# Building out CDR2 on a cysteine-rich loop surface

This site poses a mixed chemical problem. Part of it is a helical face with charged and polar side chains; the rest is loops rich in cysteine, proline and glycine, with a few aromatic and histidine side chains among them. A binder has to satisfy the charges on one side and find something to hold on the other, where much of what the loops offer is backbone.

The target is a DZANK-type domain-containing protein from Bacillales, and the binder is a nanobody. All structures and binding outcomes here come from a structure prediction model; none was measured. Residues are numbered sequentially along each chain.

Target sequence: MIDSIEQRVPELQELKQQLNLAKEQRINLVIKLGEITLGQLRIDEVDISLLKNISDEIIHKDVIIYQTQNAITKFAAQLHHCPNCQQQVEESAKFCGNCGTLNPYFIDPNAQQVICNTCEQLIEAQHMYCPCCGVIQEGN

Starting nanobody: EVQLVESGGGVVQPGGSLRLSCVASRISVYLDTMAWYRQTPGNQRDWLATIDTGGDTGYADSVKGRFTVSRDNAKNTVYLQMNSLRPEDTALYYCRDTDGDYWGQGTLVTVSS

Predicted starting complex, target first:
Amino acid sequence: MIDSIEQRVPELQELKQQLNLAKEQRINLVIKLGEITLGQLRIDEVDISLLKNISDEIIHKDVIIYQTQNAITKFAAQLHHCPNCQQQVEESAKFCGNCGTLNPYFIDPNAQQVICNTCEQLIEAQHMYCPCCGVIQEGN
Amino acid sequence: EVQLVESGGGVVQPGGSLRLSCVASRISVYLDTMAWYRQTPGNQRDWLATIDTGGDTGYADSVKGRFTVSRDNAKNTVYLQMNSLRPEDTALYYCRDTDGDYWGQGTLVTVSS
């Protein structure tokens, strides 16, 4: 199937499949965390370190999901379409000009970047939350 | 599969306020861009507000300044604070995971004197 000219669509499809797999693996870890937490609560003996180890596995999946989403966005940069109305969105527009939906691919070239203390990903300093692991940002 | 459950709808007088909640299952609300829509009978769903994974927000002109979308990751919940409600805000309100294209079943808001 793979010819000498690599097909761009198959690369995007592989990234989307990787994203879906990582999301499925993450939900399984959340279920595992829930099962273990429930068991510990039933005997009134909560081992925080065990729960934190599972949380770290989930953060690792958050990082994979975040990096895969960024690769998908970068791959489709010139094909930006509004996720709501499917109209083409200008690269510099923060909002769709047709429906006002936030452009999730907008990158502010003047944004200051910091490292998230929890997941260690490079993120924009002004976000309220880390877009990778969801923790509240206190600013830089 | 992802599930979104809206609540907080009800009957309120013009000028009143309501806060809608959207509780997610099988996804953490910080993973995807989340949005609110509303629908009146016989019409398409209208976009109202969006919150992205980093917490940035956007609003439709019809609700800008009156509605506020927010998120509480610890409760896995997205909120829509609606102030200065008008009779034309009467609708069924939906939460949506825009990246996964999942919808809740809606919560009814009626603005009537």

In the starting pose, CDR1 faces the target's helices, where S28 and Y30 hydrogen-bond to R26. CDR2 lies over the loops, and framework residues R71 and N73 reach Y129 and G134. This design is the first baseline.

## D52K

With D52K installed, the binder is predicted to prove far inferior. D52 sits in CDR2 and packs on the target's L102. The lysine variant gives no pose the model trusts, so its own contacts can't be read. A plausible reason is that a long, charged side chain suits a leucine surface poorly. The baseline stays as it was.

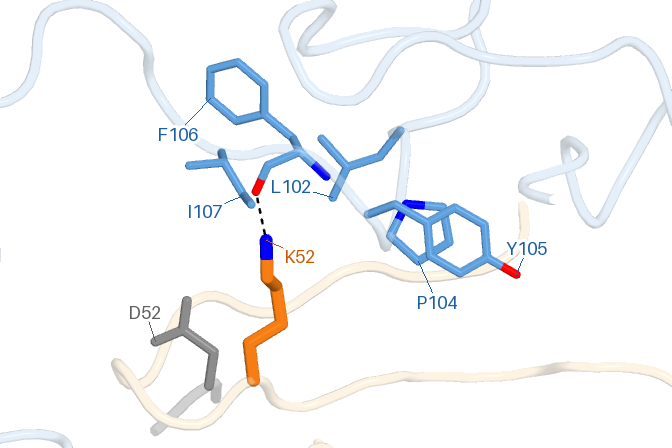
D52K in close-up, with the old side chain gray, the new one orange and target residues L102, P104 and Y105 among those in blue. Here and below, any dashes link polar atoms that lie close in one sampled model; the text counts only contacts that most of the models share.

## G54I

For the binder in complex with the target, G54I is predicted to be a strongly affinity-reducing change. G54, in CDR2, pairs backbone to backbone with the target's M128 and Y129. With isoleucine there, the modelled interface is no longer confident. Isoleucine adds bulk but no polar group, which may be a poor trade beside these loops. The starting design remains the baseline.

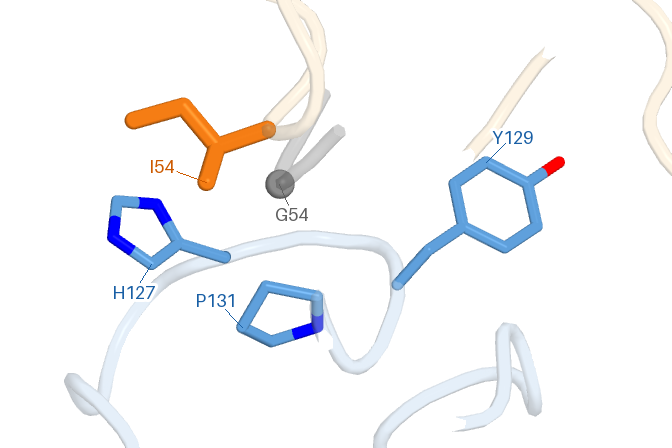
G54I beside target residues H127, Y129 and P131.

## S28W and D32E

Against the baseline, S28W and D32E together likely lose badly on binding. Both positions are in CDR1: S28 hydrogen-bonds to the target's R26, and D32 forms a salt bridge with its K23. The pair leaves no reliable pose. D32E keeps the negative charge, while S28W swaps a small polar side chain for a large aromatic one, but the result can't be assigned to either. Neither mutation is kept.

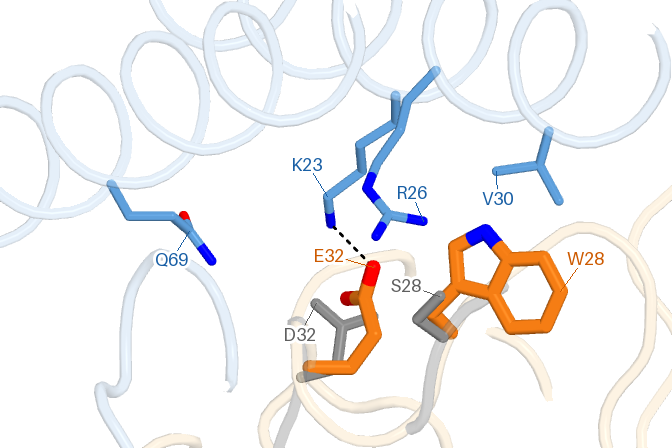
S28W and D32E near target residues K23, R26, V30 and Q69.

## D32A and D52Y

With D32A and D52Y installed, the binder is predicted to prove far inferior. Alanine cannot form the salt bridge that D32 makes with the target's K23, and that may contribute. D52Y replaces the aspartate on L102 with a large aromatic side chain. The model offers no dependable placement, and the two effects are not separated. The baseline is unchanged.

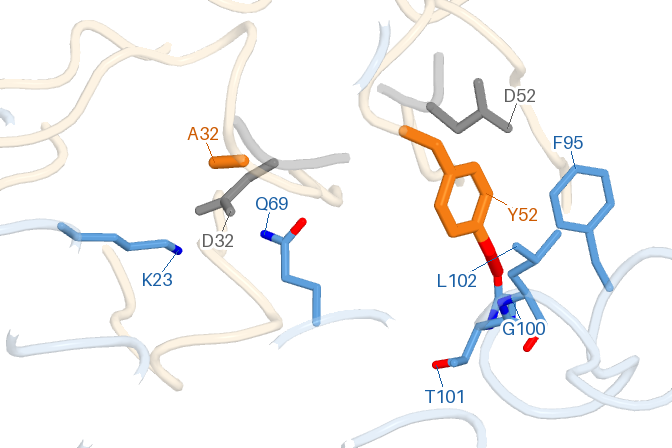
D32A and D52Y, with target residues K23, Q69, T101 and L102 among those drawn.

## G55R and D56S

For the binder in complex with the target, the G55R and D56S variant is predicted to be strongly affinity-reducing. Both residues are in CDR2 and make only marginal contact: G55 with the target's Y129, D56 with K94, L102 and H127. So little contact is at stake that its loss alone hardly explains so large a drop. The variant's pose is too uncertain to help, and the baseline carries on.

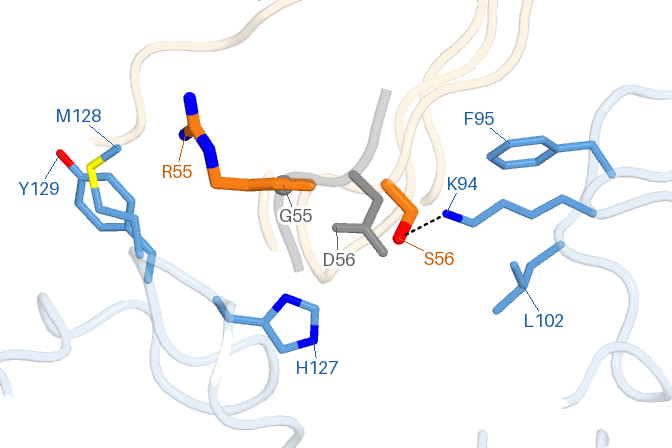
G55R and D56S near target residues K94, L102, H127 and Y129.

## G58V

Against the baseline, G58V likely wins on binding. G58, at the far end of CDR2, merely grazes the target's F95. Valine in its place packs on L102 and P104. The likely reason is simple: a compact nonpolar side chain gives these two nonpolar residues something to rest against, which glycine cannot. G58V is carried forward into the new baseline.

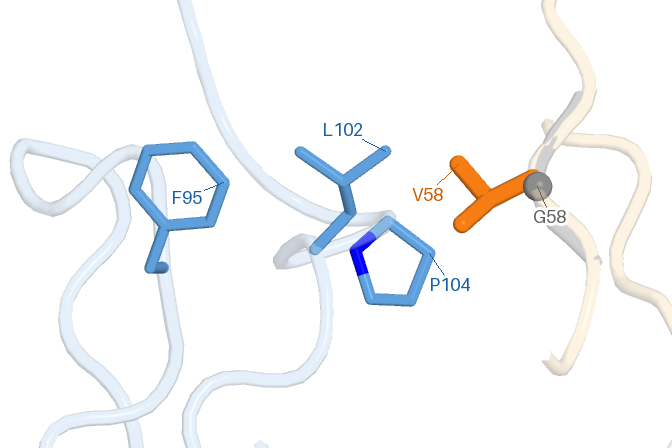
G58V with target residues F95, L102 and P104.

## G54Y and T98I

With G54Y and T98I installed, the binder is predicted to prove superior to the baseline. Y54 keeps the backbone pairing with the target's M128 and Y129. Its side chain also hydrogen-bonds to the backbone of E124 and packs on E124, H127 and P131. In CDR3, I98 packs on T101, where T98 had only brushed Y105. D56 also gains a salt bridge with K94.

Tyrosine is both aromatic and polar, which probably suits this mixed patch, and it makes most of the new contacts. Still, the two mutations came together, so the gain belongs to the pair. Both join the baseline, alongside G58V.

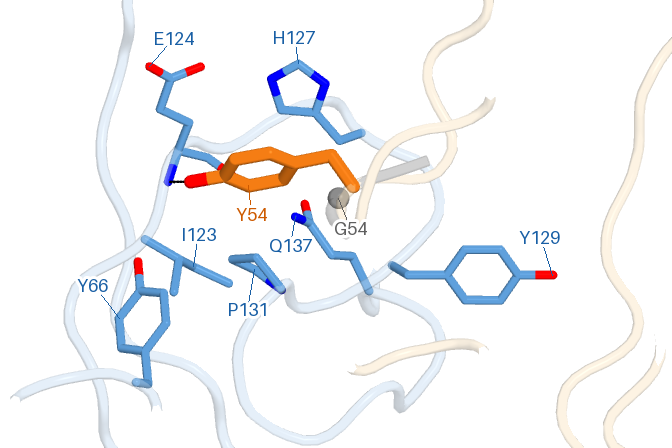
G54Y among target residues E124, H127, Y129 and P131.

## D52P

For the binder in complex with the target, D52P is predicted to be a strongly affinity-reducing change. In the current baseline D52 only skims the target's K94 and L102, so few direct contacts are at risk. The proline variant has no trustworthy pose. Proline's rigid ring restricts the backbone, which may disturb a loop whose neighbours do much of the work. D52 stays.

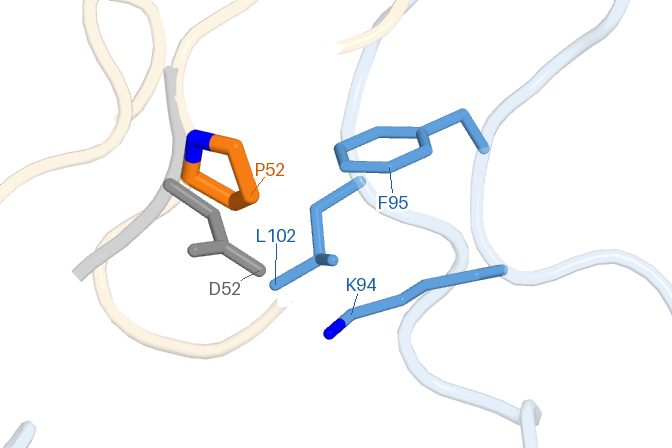
D52P laid onto the earlier design's pose, with target residues K94, F95 and L102.

## S28D and Y54V

Against the baseline, S28D and Y54V together likely lose badly on binding. S28 hydrogen-bonds to the target's R26; Y54 holds E124, H127 and P131. Valine cannot make the side-chain hydrogen bond that tyrosine gives to E124's backbone, a likely part of the cost. S28D places a negative charge near an arginine, which might sound favourable, but its own effect is not isolated. The interface is not confidently modelled, and both changes are dropped.

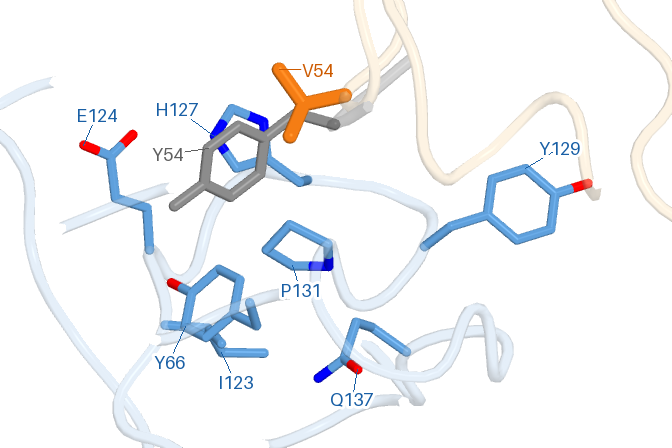
Y54V, from the pair with S28D, near target residues E124, H127, Y129 and P131.

## D52K on the new baseline

With D52K installed in the improved design, the binder is predicted to prove far inferior. D52 now lies close to the target's K94 as well as L102. Lysine would bring a positive charge towards another lysine, and that repulsion is a reasonable suspect. The model again settles on no confident arrangement. The mutation fails in both the starting and the improved background, and the baseline holds.

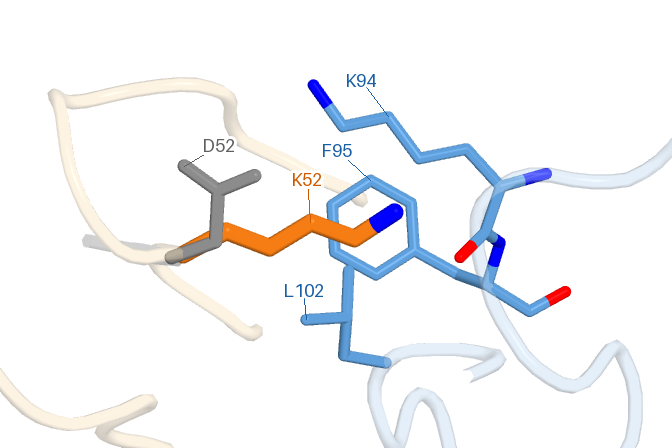
D52K laid onto the earlier design's pose, with target residues K94, F95 and L102.

## T53Y

Against T53 in the baseline, the T53Y variant is predicted to be strongly affinity-reducing. T53, in CDR2, packs on the target's P131, and so does Y53. Elsewhere V58 gains packing on L102, while W47 loses C99 and D56 loses its salt bridge with K94. These shifts are modest beside the size of the predicted drop, so the contacts do not fully explain it. T53 is retained.

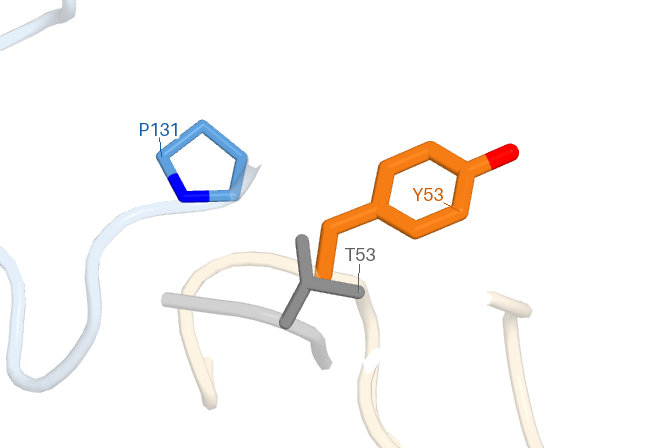
T53Y at target residue P131.

## D56L

Against the baseline, D56L likely loses badly on binding. In this background D56 does real work, with a salt bridge to the target's K94 and a hydrogen bond to H127. Leucine's side chain can make neither, which probably matters here. No confident pose emerges to show what it does instead. D56 stays in the baseline.

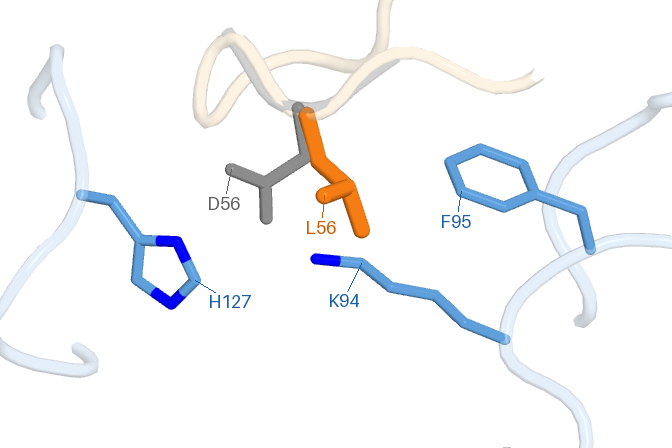
D56L laid onto the earlier design's pose, with target residues K94, F95 and H127.

## G55R

With G55R installed alone, the binder is predicted to prove far inferior. G55 lightly touches the target's Y129. This design tests the arginine without D56S, and the arginine is enough to cost the model its confident pose. A large, charged side chain probably has little room or use where glycine sits this close. The baseline keeps G55.

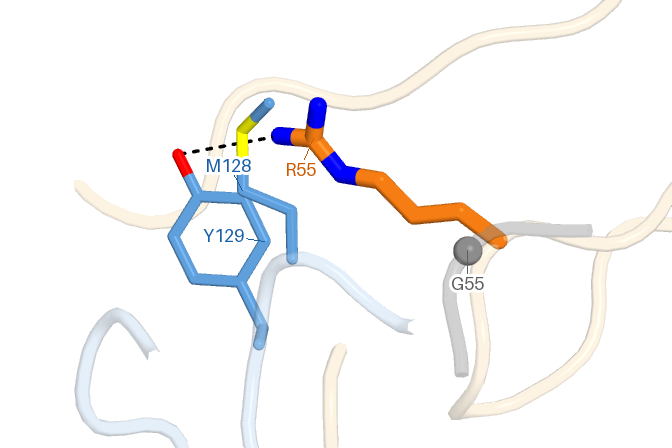
G55R near target residues M128 and Y129.

## D52T

For the binder in complex with the target, D52T is predicted to be an affinity-enhancing change. T52 packs on the target's P104, where D52 had only grazed K94 and L102. Around it, W47 shifts from C99 and G100 to P83, V58 packs on L102, and D56 packs on H127 while giving up its salt bridge with K94.

Threonine is small and uncharged, with a methyl group that can sit against proline, which may be why it fits. The lost salt bridge is evidently affordable in this model. D52T joins G58V, G54Y and T98I in the baseline.

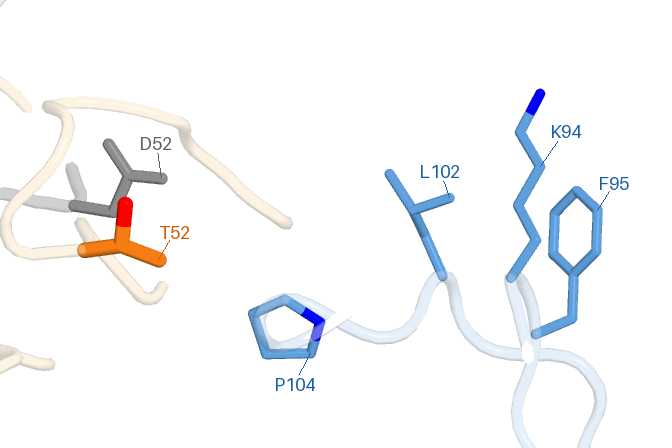
D52T with target residues K94, F95, L102 and P104.

## L31Y and T53W

Against the baseline, L31Y and T53W together likely lose badly on binding. L31, in CDR1, packs on the target's R26, and T53 packs on P131. Both are replaced by larger aromatic side chains, and the model finds no convincing pose. Added bulk may be the trouble, though the pair cannot show at which position. Neither is adopted.

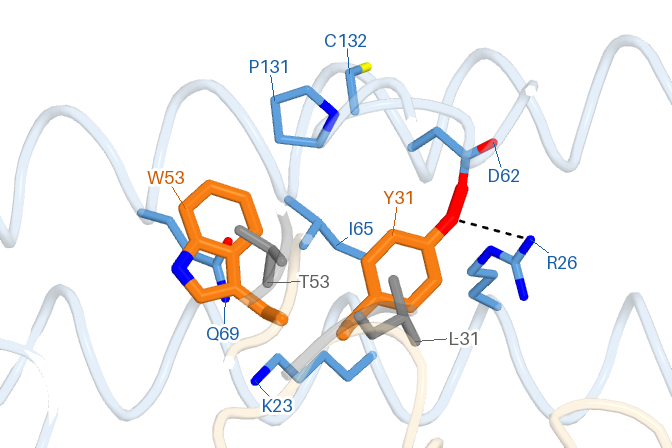
L31Y and T53W, with target residues R26, D62, Q69 and P131 among those drawn.

## L31A and Y54S

With L31A and Y54S installed, the binder is predicted to prove far inferior. Alanine shortens the side chain that packs on the target's R26, and serine removes the aromatic ring that packs on E124, H127 and P131. Lost packing is the likely theme, but its division between the two is unknown, and the variant has no reliable pose. The baseline is untouched.

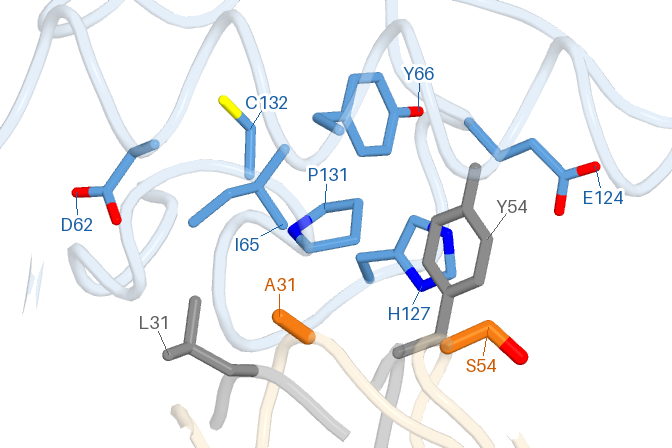
L31A and Y54S, with target residues D62, E124, H127 and P131 among those drawn.

## Y30W

For the binder in complex with the target, Y30W is predicted to be an affinity-reducing change, plainly so but not drastically. Y30, in CDR1, hydrogen-bonds to the target's R26 and D62 and packs on D62, C133 and G134. W30 keeps the packing on C133 and G134 and gains a hydrogen bond to C133's backbone, but loses R26 and D62. Giving up two polar partners on the charged helical face probably outweighs the one gained. Y30 stays.

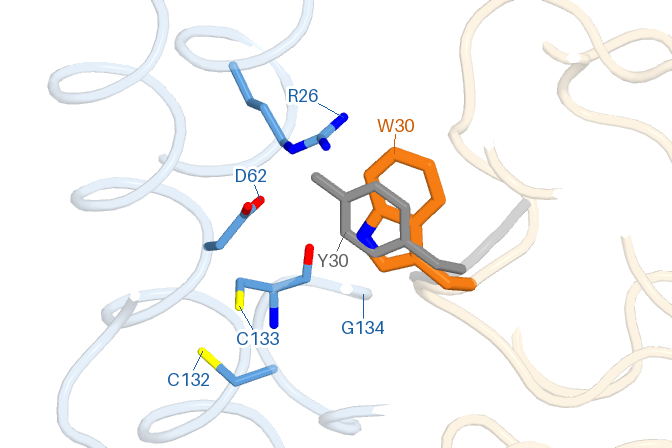
Y30W among target residues R26, D62, C133 and G134.

## The best design

The best design is the baseline carrying G58V, G54Y, T98I and D52T. It is predicted to bind far better than the starting nanobody, with a confident modelled interface.

Best nanobody: EVQLVESGGGVVQPGGSLRLSCVASRISVYLDTMAWYRQTPGNQRDWLATITTYGDTVYADSVKGRFTVSRDNAKNTVYLQMNSLRPEDTALYYCRDIDGDYWGQGTLVTVSS

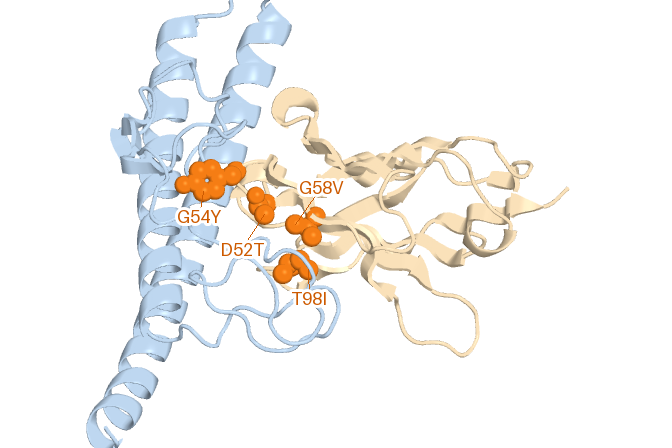
The whole complex, with the target pale blue, the binder pale orange and the changed side chains as orange spheres.

## What this target wants from a binder

The predictions favor a CDR2 that fills its gaps selectively. Position 54 carries much of the interface: tyrosine, tested alongside T98I, reaches E124, H127 and P131, while isoleucine alone, and valine or serine in pairs, fare far worse. Position 58 wants a compact nonpolar side chain against L102 and P104. Position 52 favors threonine; lysine and proline fail there, as does tyrosine when paired with D32A.

Other positions are best left alone. G55 does not tolerate arginine. D56 should keep a polar side chain that can reach H127, since leucine fails. T53 should stay small, as tyrosine fails alone and tryptophan fails in a pair. In CDR1, Y30 is preferred over tryptophan for its bonds to R26 and D62. S28 and L31 also contact R26, but they were changed only in pairs, as was D32, so keeping them is the cautious choice rather than a proven need.

Above all, avoid bulk or positive charge placed in CDR2 without a matching partner on the target.